Biochemist: The target is a bacterial gamma-butyrobetaine hydroxylase-like N-terminal domain-containing protein.

Target sequence: MSEPHVDPLRIEPTEDRERLQIEWKDGVVSEYVPRYLRLLCPCAGCVDEMSGVRTLIPESVDANIYPTAIHYIGQYALQFVWSDGHSTGLYTFEYLREIWDAEPGSL

Starting minibinder: SSEEYLREIEEGLREFERELQREYRRLAAAVAAGDAEAEAEAKKEIEDLKDMIKQLRIAIRRIQRRMAS

Folding the sequences together gives this model.
Amino acid sequence: MSEPHVDPLRIEPTEDRERLQIEWKDGVVSEYVPRYLRLLCPCAGCVDEMSGVRTLIPESVDANIYPTAIHYIGQYALQFVWSDGHSTGLYTFEYLREIWDAEPGSL
Amino acid sequence: SSEEYLREIEEGLREFERELQREYRRLAAAVAAGDAEAEAEAKKEIEDLKDMIKQLRIAIRRIQRRMAS
């Protein structure tokens, strides 16, 4: 992958294990709260394909949800297996970076 | 480049499409054998693959739109 801002060097939990951290080849380090990622799942069970409206009910997601596994899909995406059994979302690296870039500096 | 990243996702889409065709063949074989458990497994896998394909098509469209602007 030749786009450094969507080309991860390292994907691992933070020291306190409360967040997922991605170091990108452009030098940015992004962090993601697990529940936040779960709420942003792009699959058809969580987002209506036709309207793009999020159908996932936030209250249905455990406050302490965490990934039990993280898999690479090719060289372009991650699949999270969540503690609630959900695993159908494909988080492309572009999407993960978009999530980070859209958050204000309050992260 | 954005073009190389897009080509990688497009290749991933074609791989899922090929796997979907393989699962349709597995479904047909399970139905022919009267194997209800294999049939249910194939149907679930087909639905999961269709979902993944939809997600990738949406991602591709977004990347293409961004590149065109």
């Amino acid at each position: 992958m030749s786009e450094p801002h969507v080309d991860p060097l390292r994907i691992e939990p933070t020291e306190d294990r409360e967040r997922l951290q991605i170091e990108w080849k452009d030098g940015v380090v992004s962090e993601y709260v697990p529940r936040y990622l779960r709420l942003l799942c792009p699959c058809a069970g969580c987002v209506d394909e036709m309207s793009g409206v999020r159908t996932l009910i936030p209250e249905s997601v455990d406050a302490n949800i965490y990934p039990t596994a993280i898999h690479y899909i090719g060289q372009y995406a991650l699949q999270f297996v969540w503690s609630d059994g959900h695993s159908t979302g494909l988080y492309t690296f572009e999407y993960l970076r978009e999530i980070w870039d859209a958050e204000p500096g309050s992260l | 480049s954005s073009e190389e990243y897009l080509r990688e996702i497009e290749e991933g889409l074609r791989e899922f499409e090929r796997e979907l065709q393989r699962e349709y063949r597995r479904l047909a074989a399970a139905v022919a054998a009267g194997d209800a458990e294999a049939e249910a497994e194939a149907k679930k896998e087909i639905e999961d693959l269709k979902d993944m394909i939809k997600q990738l098509r949406i991602a591709i469209r977004r990347i293409q739109r961004r590149m065109a602007s």

Structural biologist: Every structure and outcome here is a computed prediction, with nothing measured in a lab.

Biochemist: Binder D48 grazes target T88, while binder K54 forms a salt bridge with target E49. Is D48L+K54T likely to strengthen binding?

Structural biologist: Yes, likely, and this becomes the working design. L48 still only grazes T88, and T54 rests against E49 without the salt bridge. These contacts don't explain the gain, and neither mutation can be credited alone.

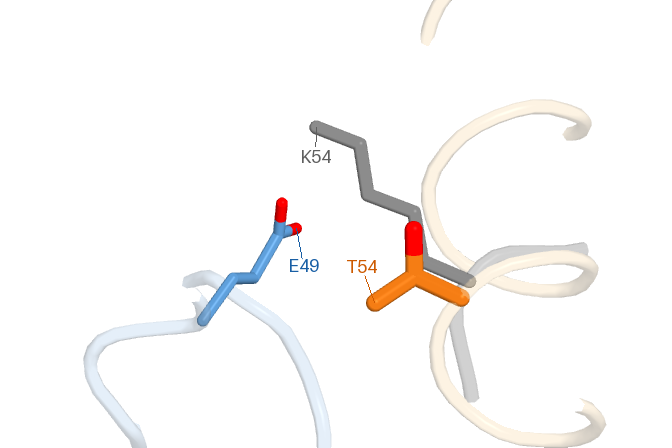
K54T beside target E49, with the old side chain gray, the new one orange and target residues blue. Dashes in these pictures mark polar contacts in a single prediction; the description keeps to bonds found in a majority of the models.

Biochemist: Binder Q55 sits against target P42, C43, G89 and L90, and hydrogen-bonds to the backbone of T88 and L90. Any binding benefit from Q55I?

Structural biologist: None. It's a severe predicted liability, with no reliable bound structure. Isoleucine's side chain cannot make those hydrogen bonds, which may be why.

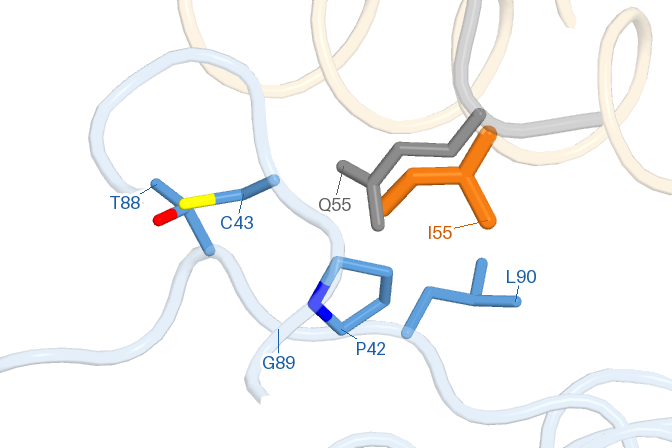
Q55I among target P42, C43, T88, G89 and L90.

Biochemist: Binder T54 leans on target E49. True or false: T54V would boost affinity.

Structural biologist: False; predicted affinity stays about level, so T54 remains. The similarly shaped valine also meets E49, suggesting that the hydroxyl adds little here.

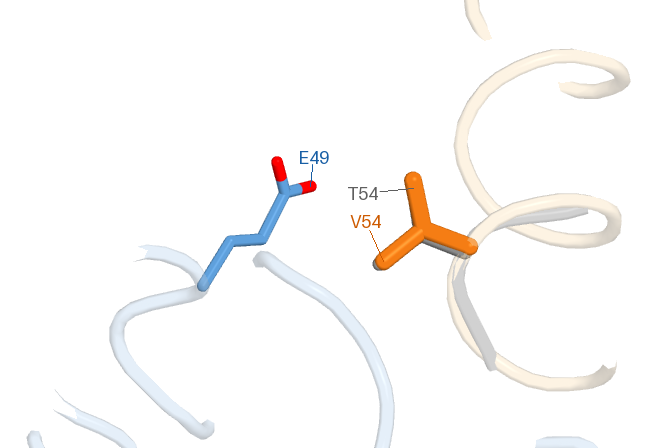
T54V next to target E49.

Biochemist: In the working design, binder E8 contacts target Y76, and binder R62 pairs with target E98. Up, down, or flat: binding after E8G+R62E?

Structural biologist: Sharply down, in the prediction, and the binder's placement becomes uncertain. Glycine may loosen the first helix, and glutamate may repel E98; either could be responsible.

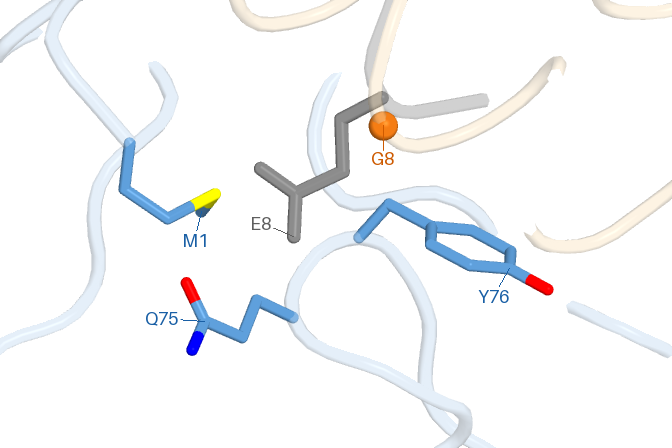
E8G near target M1, Q75 and Y76.

Biochemist: Q55T shortens the binder glutamine that reaches the backbone of target T88 and L90. Does this variant gain or lose affinity against the working design?

Structural biologist: It loses a great deal of predicted affinity, and no convincing complex emerges. Threonine is polar, but probably too short to make the same bonds.

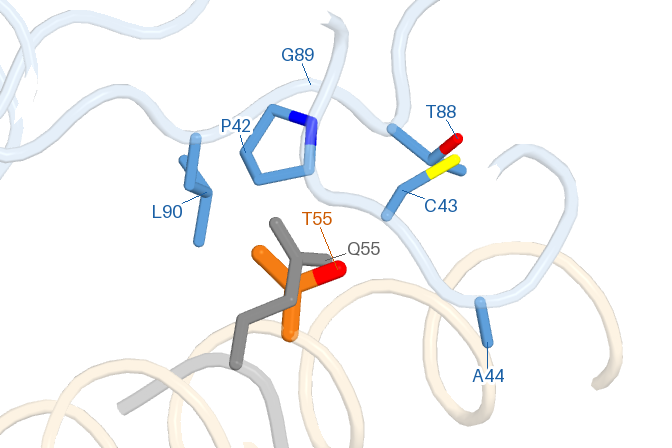
Q55T with target P42, C43, A44, T88, G89 and L90.

Biochemist: Binder L56 nestles against target Y76 and L90, and binder R66 makes a salt bridge to target E94. How would you describe the impact of L56G+R66L?

Structural biologist: Strongly negative, most likely. The new contacts can't be trusted, but the pair removes a hydrophobic side chain and a charge partner together, and either loss could matter.

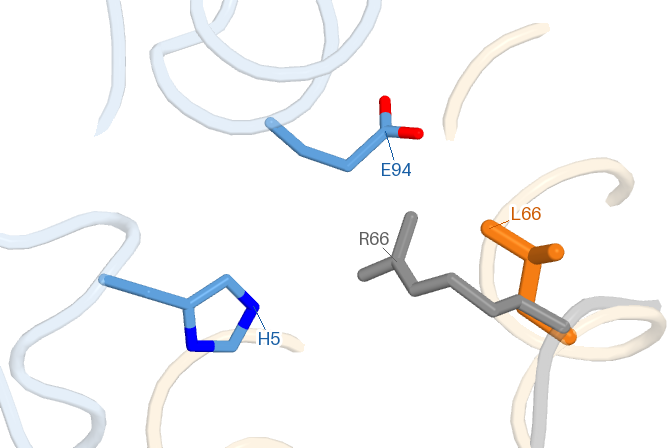
R66L laid onto the earlier design's pose, near target H5 and E94.

Biochemist: At the binder's N-terminus, S1 makes a backbone hydrogen bond to target S2. Is S1K likely to strengthen binding?

Structural biologist: No, probably neutral, and it isn't kept. Lysine only brushes target S2 and E3, perhaps because a chain end is too mobile to hold a salt bridge.

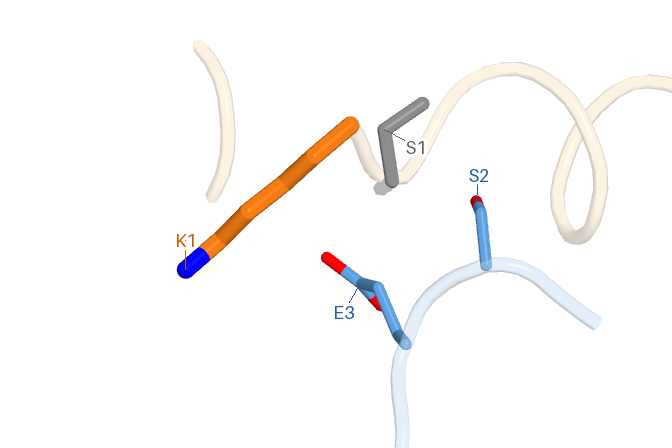
S1K beside target S2 and E3.

Biochemist: Back to binder Q55, lodged between the target loops carrying P42 and L90. Any benefit from Q55R?

Structural biologist: None; it's expected to be a major liability. The binder finds no dependable position, plausibly because arginine is too long to fit while bonding to the target backbone.

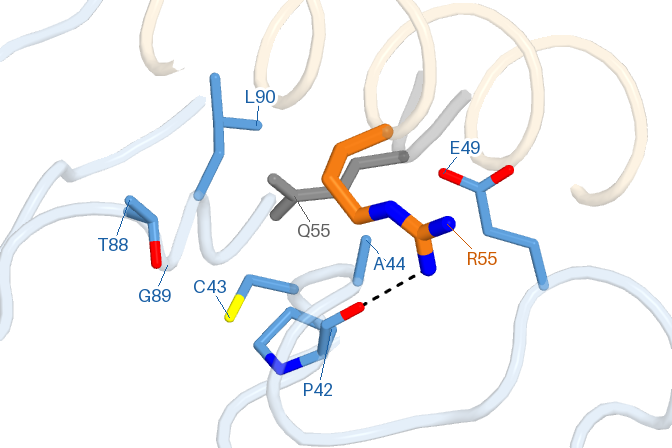
Q55R amid target P42, C43, A44, E49, T88, G89 and L90.

Biochemist: Binder M52, on the second helix, lies against target L90. True or false: M52Y would boost affinity.

Structural biologist: True, modelled affinity rises substantially, and Y52 joins the working design. It keeps L90, adds packing against target T88 and hydrogen-bonds to target Q79. A broad ring with a polar tip seems to suit this partly polar patch, even though binder F16 loses contact with target I73.

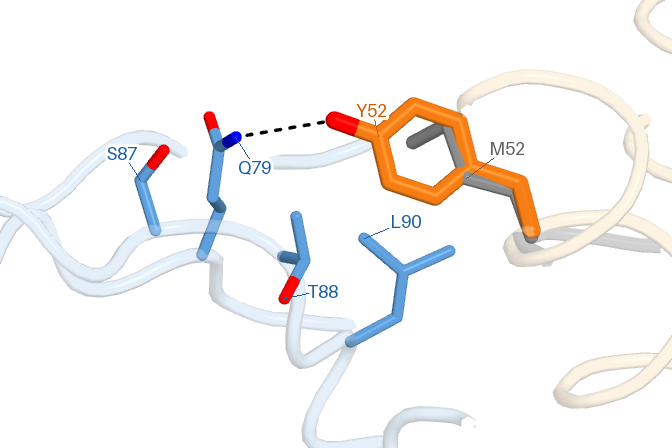
M52Y with target Q79, S87, T88 and L90.

Biochemist: Binder E39, on the same helix, has no lasting contact with the target. Up, down, or flat after E39A?

Structural biologist: Flat, by prediction, so E39 stays. Alanine makes no stable contact either, as expected away from the interface.

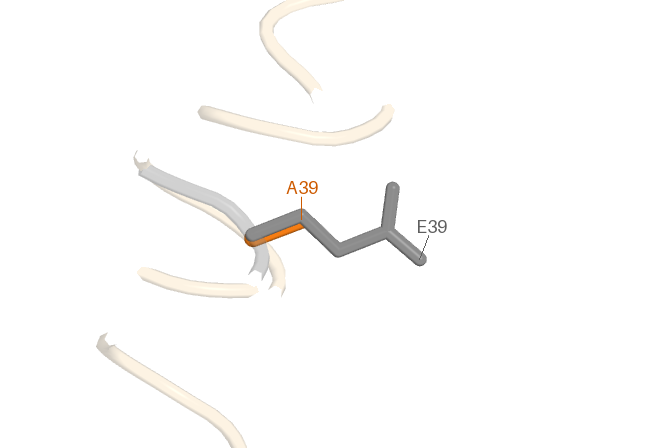
E39A, with no target residue close enough to draw.

Biochemist: Binder I9, on the first helix, presses against target Y76. Does the I9V variant gain or lose affinity?

Structural biologist: It gains predicted affinity and is carried forward. V9 still meets Y76. Binder Y5 gains packing with target F93, and binder R62 with target Y95, while binder S2 loses a hydrogen bond to target E3. The smaller side chain may let the helices settle more snugly.

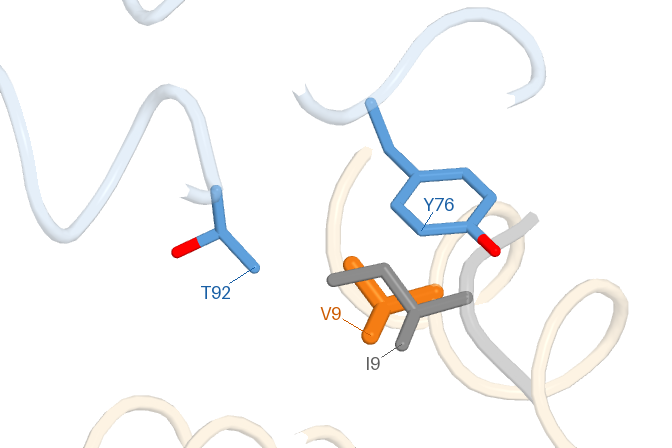
I9V near target Y76 and T92.

Biochemist: Binder Y52 touches target Q79, T88 and L90. How would you describe the impact of reverting it with Y52M?

Structural biologist: Negative, most likely, so tyrosine stays. Methionine retains only L90, supporting the idea that the Q79 bond and T88 packing are useful.

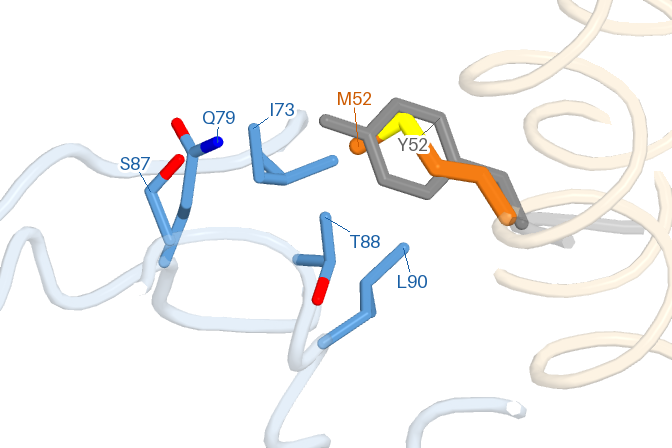
Y52M with target I73, Q79, S87, T88 and L90.

Biochemist: Binder R62 now lies along target E94 and Y95, with salt bridges to E94 and E98. Is R62F likely to strengthen binding?

Structural biologist: No, it probably weakens it. Phenylalanine touches both glutamates but cannot pair with their charges, so this acidic target helix appears to prefer a positive partner.

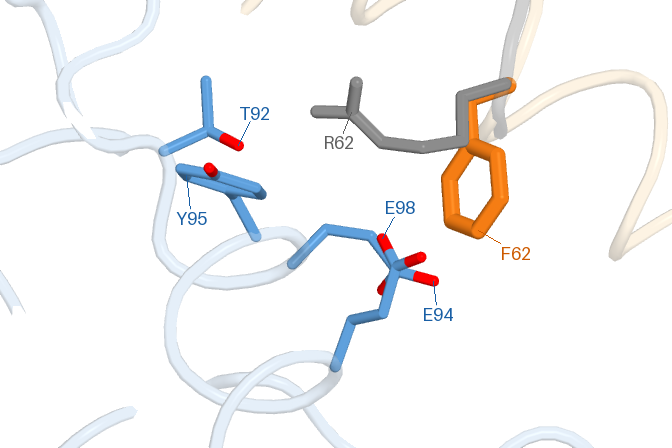
R62F facing target T92, E94, Y95 and E98.

Biochemist: Binder G12 just skims target Y76, and binder R62 still bridges those glutamates. Any benefit from G12L+R62I?

Structural biologist: None. The predicted cost is large, and no credible binding mode remains. Isoleucine forfeits the salt bridges and leucine might crowd Y76, but their effects can't be separated.

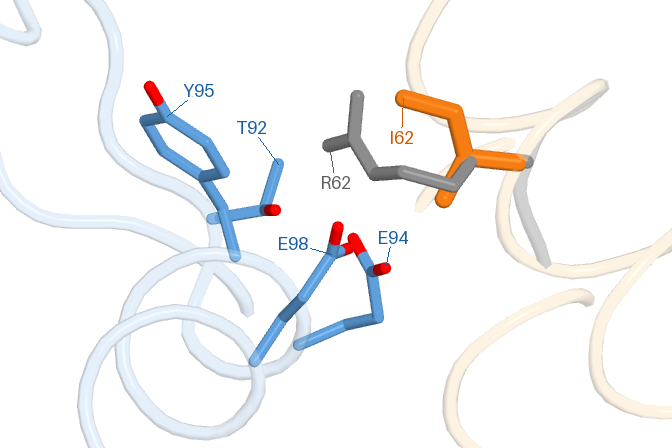
R62I laid onto the earlier design's pose, by target T92, E94, Y95 and E98.

Biochemist: Binder Y5 contacts target V6, Y76, F93 and E94, hydrogen-bonding to the backbone of the last three. Binder Q55 bonds to the backbone of target T88 and L90. True or false: Y5F+Q55E would boost affinity.

Structural biologist: False; computed affinity falls steeply, leaving no trustworthy complex. Both shapes are nearly preserved, but phenylalanine lacks the hydroxyl, and glutamate trades a hydrogen-bond donor for a negative charge. Lost bonding at either site could account for it.

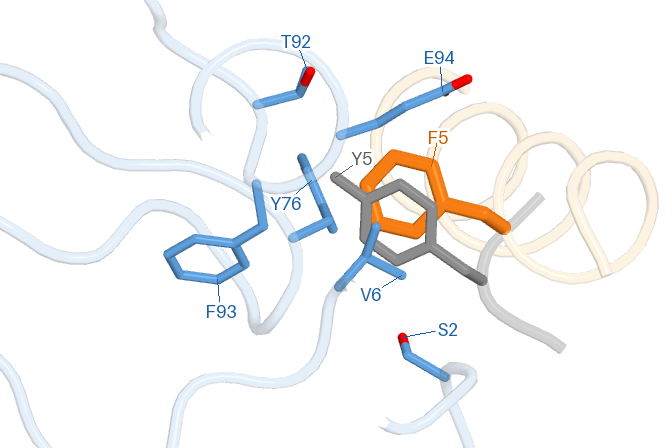
Y5F among target S2, V6, Y76, T92, F93 and E94.

Biochemist: Y5M+Y52L replaces the binder tyrosines at target Y76 and Q79, respectively. How would you describe its impact?

Structural biologist: Very negative, most likely, with the binder's position unresolved. Both replacements are hydrophobic but have neither ring nor hydroxyl, suggesting that greasiness alone is insufficient at one or both sites.

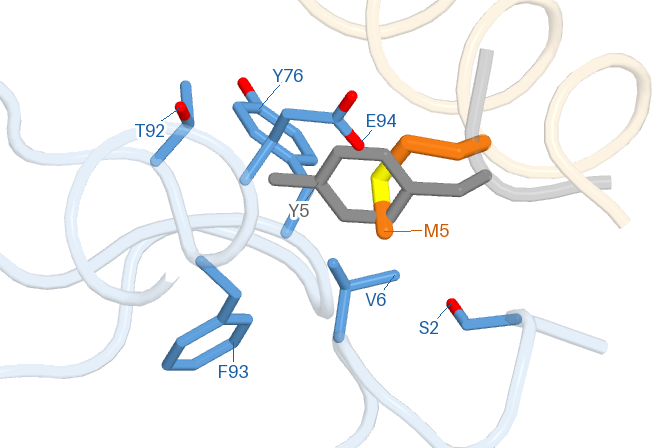
Y5M among target S2, V6, Y76, T92, F93 and E94.

Biochemist: Which design comes out best overall?

Structural biologist: The one carrying I9V+D48L+M52Y+K54T, predicted to bind far better than the start.

Its sequence: SSEEYLREVEEGLREFERELQREYRRLAAAVAAGDAEAEAEAKKEIELLKDYITQLRIAIRRIQRRMAS

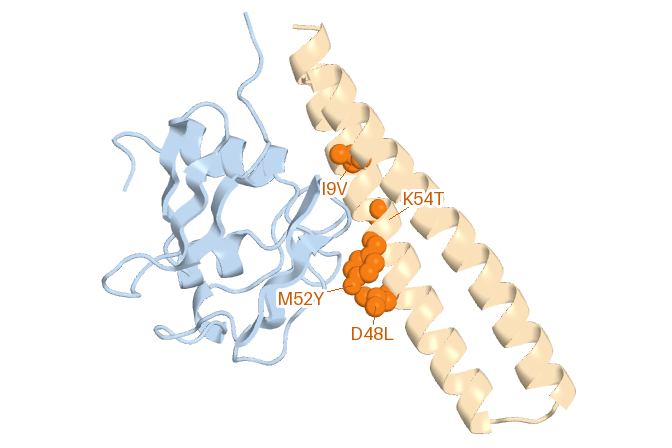
The final complex, with the target pale blue, the binder pale orange and side chains changed from the start as orange spheres.

Biochemist: So what does this target want from a binder?

Structural biologist: The predictions favor side chains that pack and hydrogen-bond at once. On the binder's second helix, that means glutamine at 55, reaching the target backbone at T88 and L90, and tyrosine at 52, covering those residues while bonding to target Q79. Binder Y5 appears to do similar work around target Y76 and F93, though it is never changed alone. Arginine is favored at binder 62, opposite target E94 and E98.

Hydrophobic packing surrounds these anchors. Binder V9, F16 and L56 cover target Y76 and L90 between them, with valine preferred to isoleucine at 9. In the final complex, binder L48 also rests on target T88, and binder T54 hydrogen-bonds to target E49, although valine does about as well there earlier on.

The predictions argue against replacing binder Q55, removing the charge at 62 or giving up the interface tyrosines. Both variants that put glycine into a helix also fare badly, though each carries a second mutation. The changes at peripheral binder positions 1 and 39 bring no expected gain.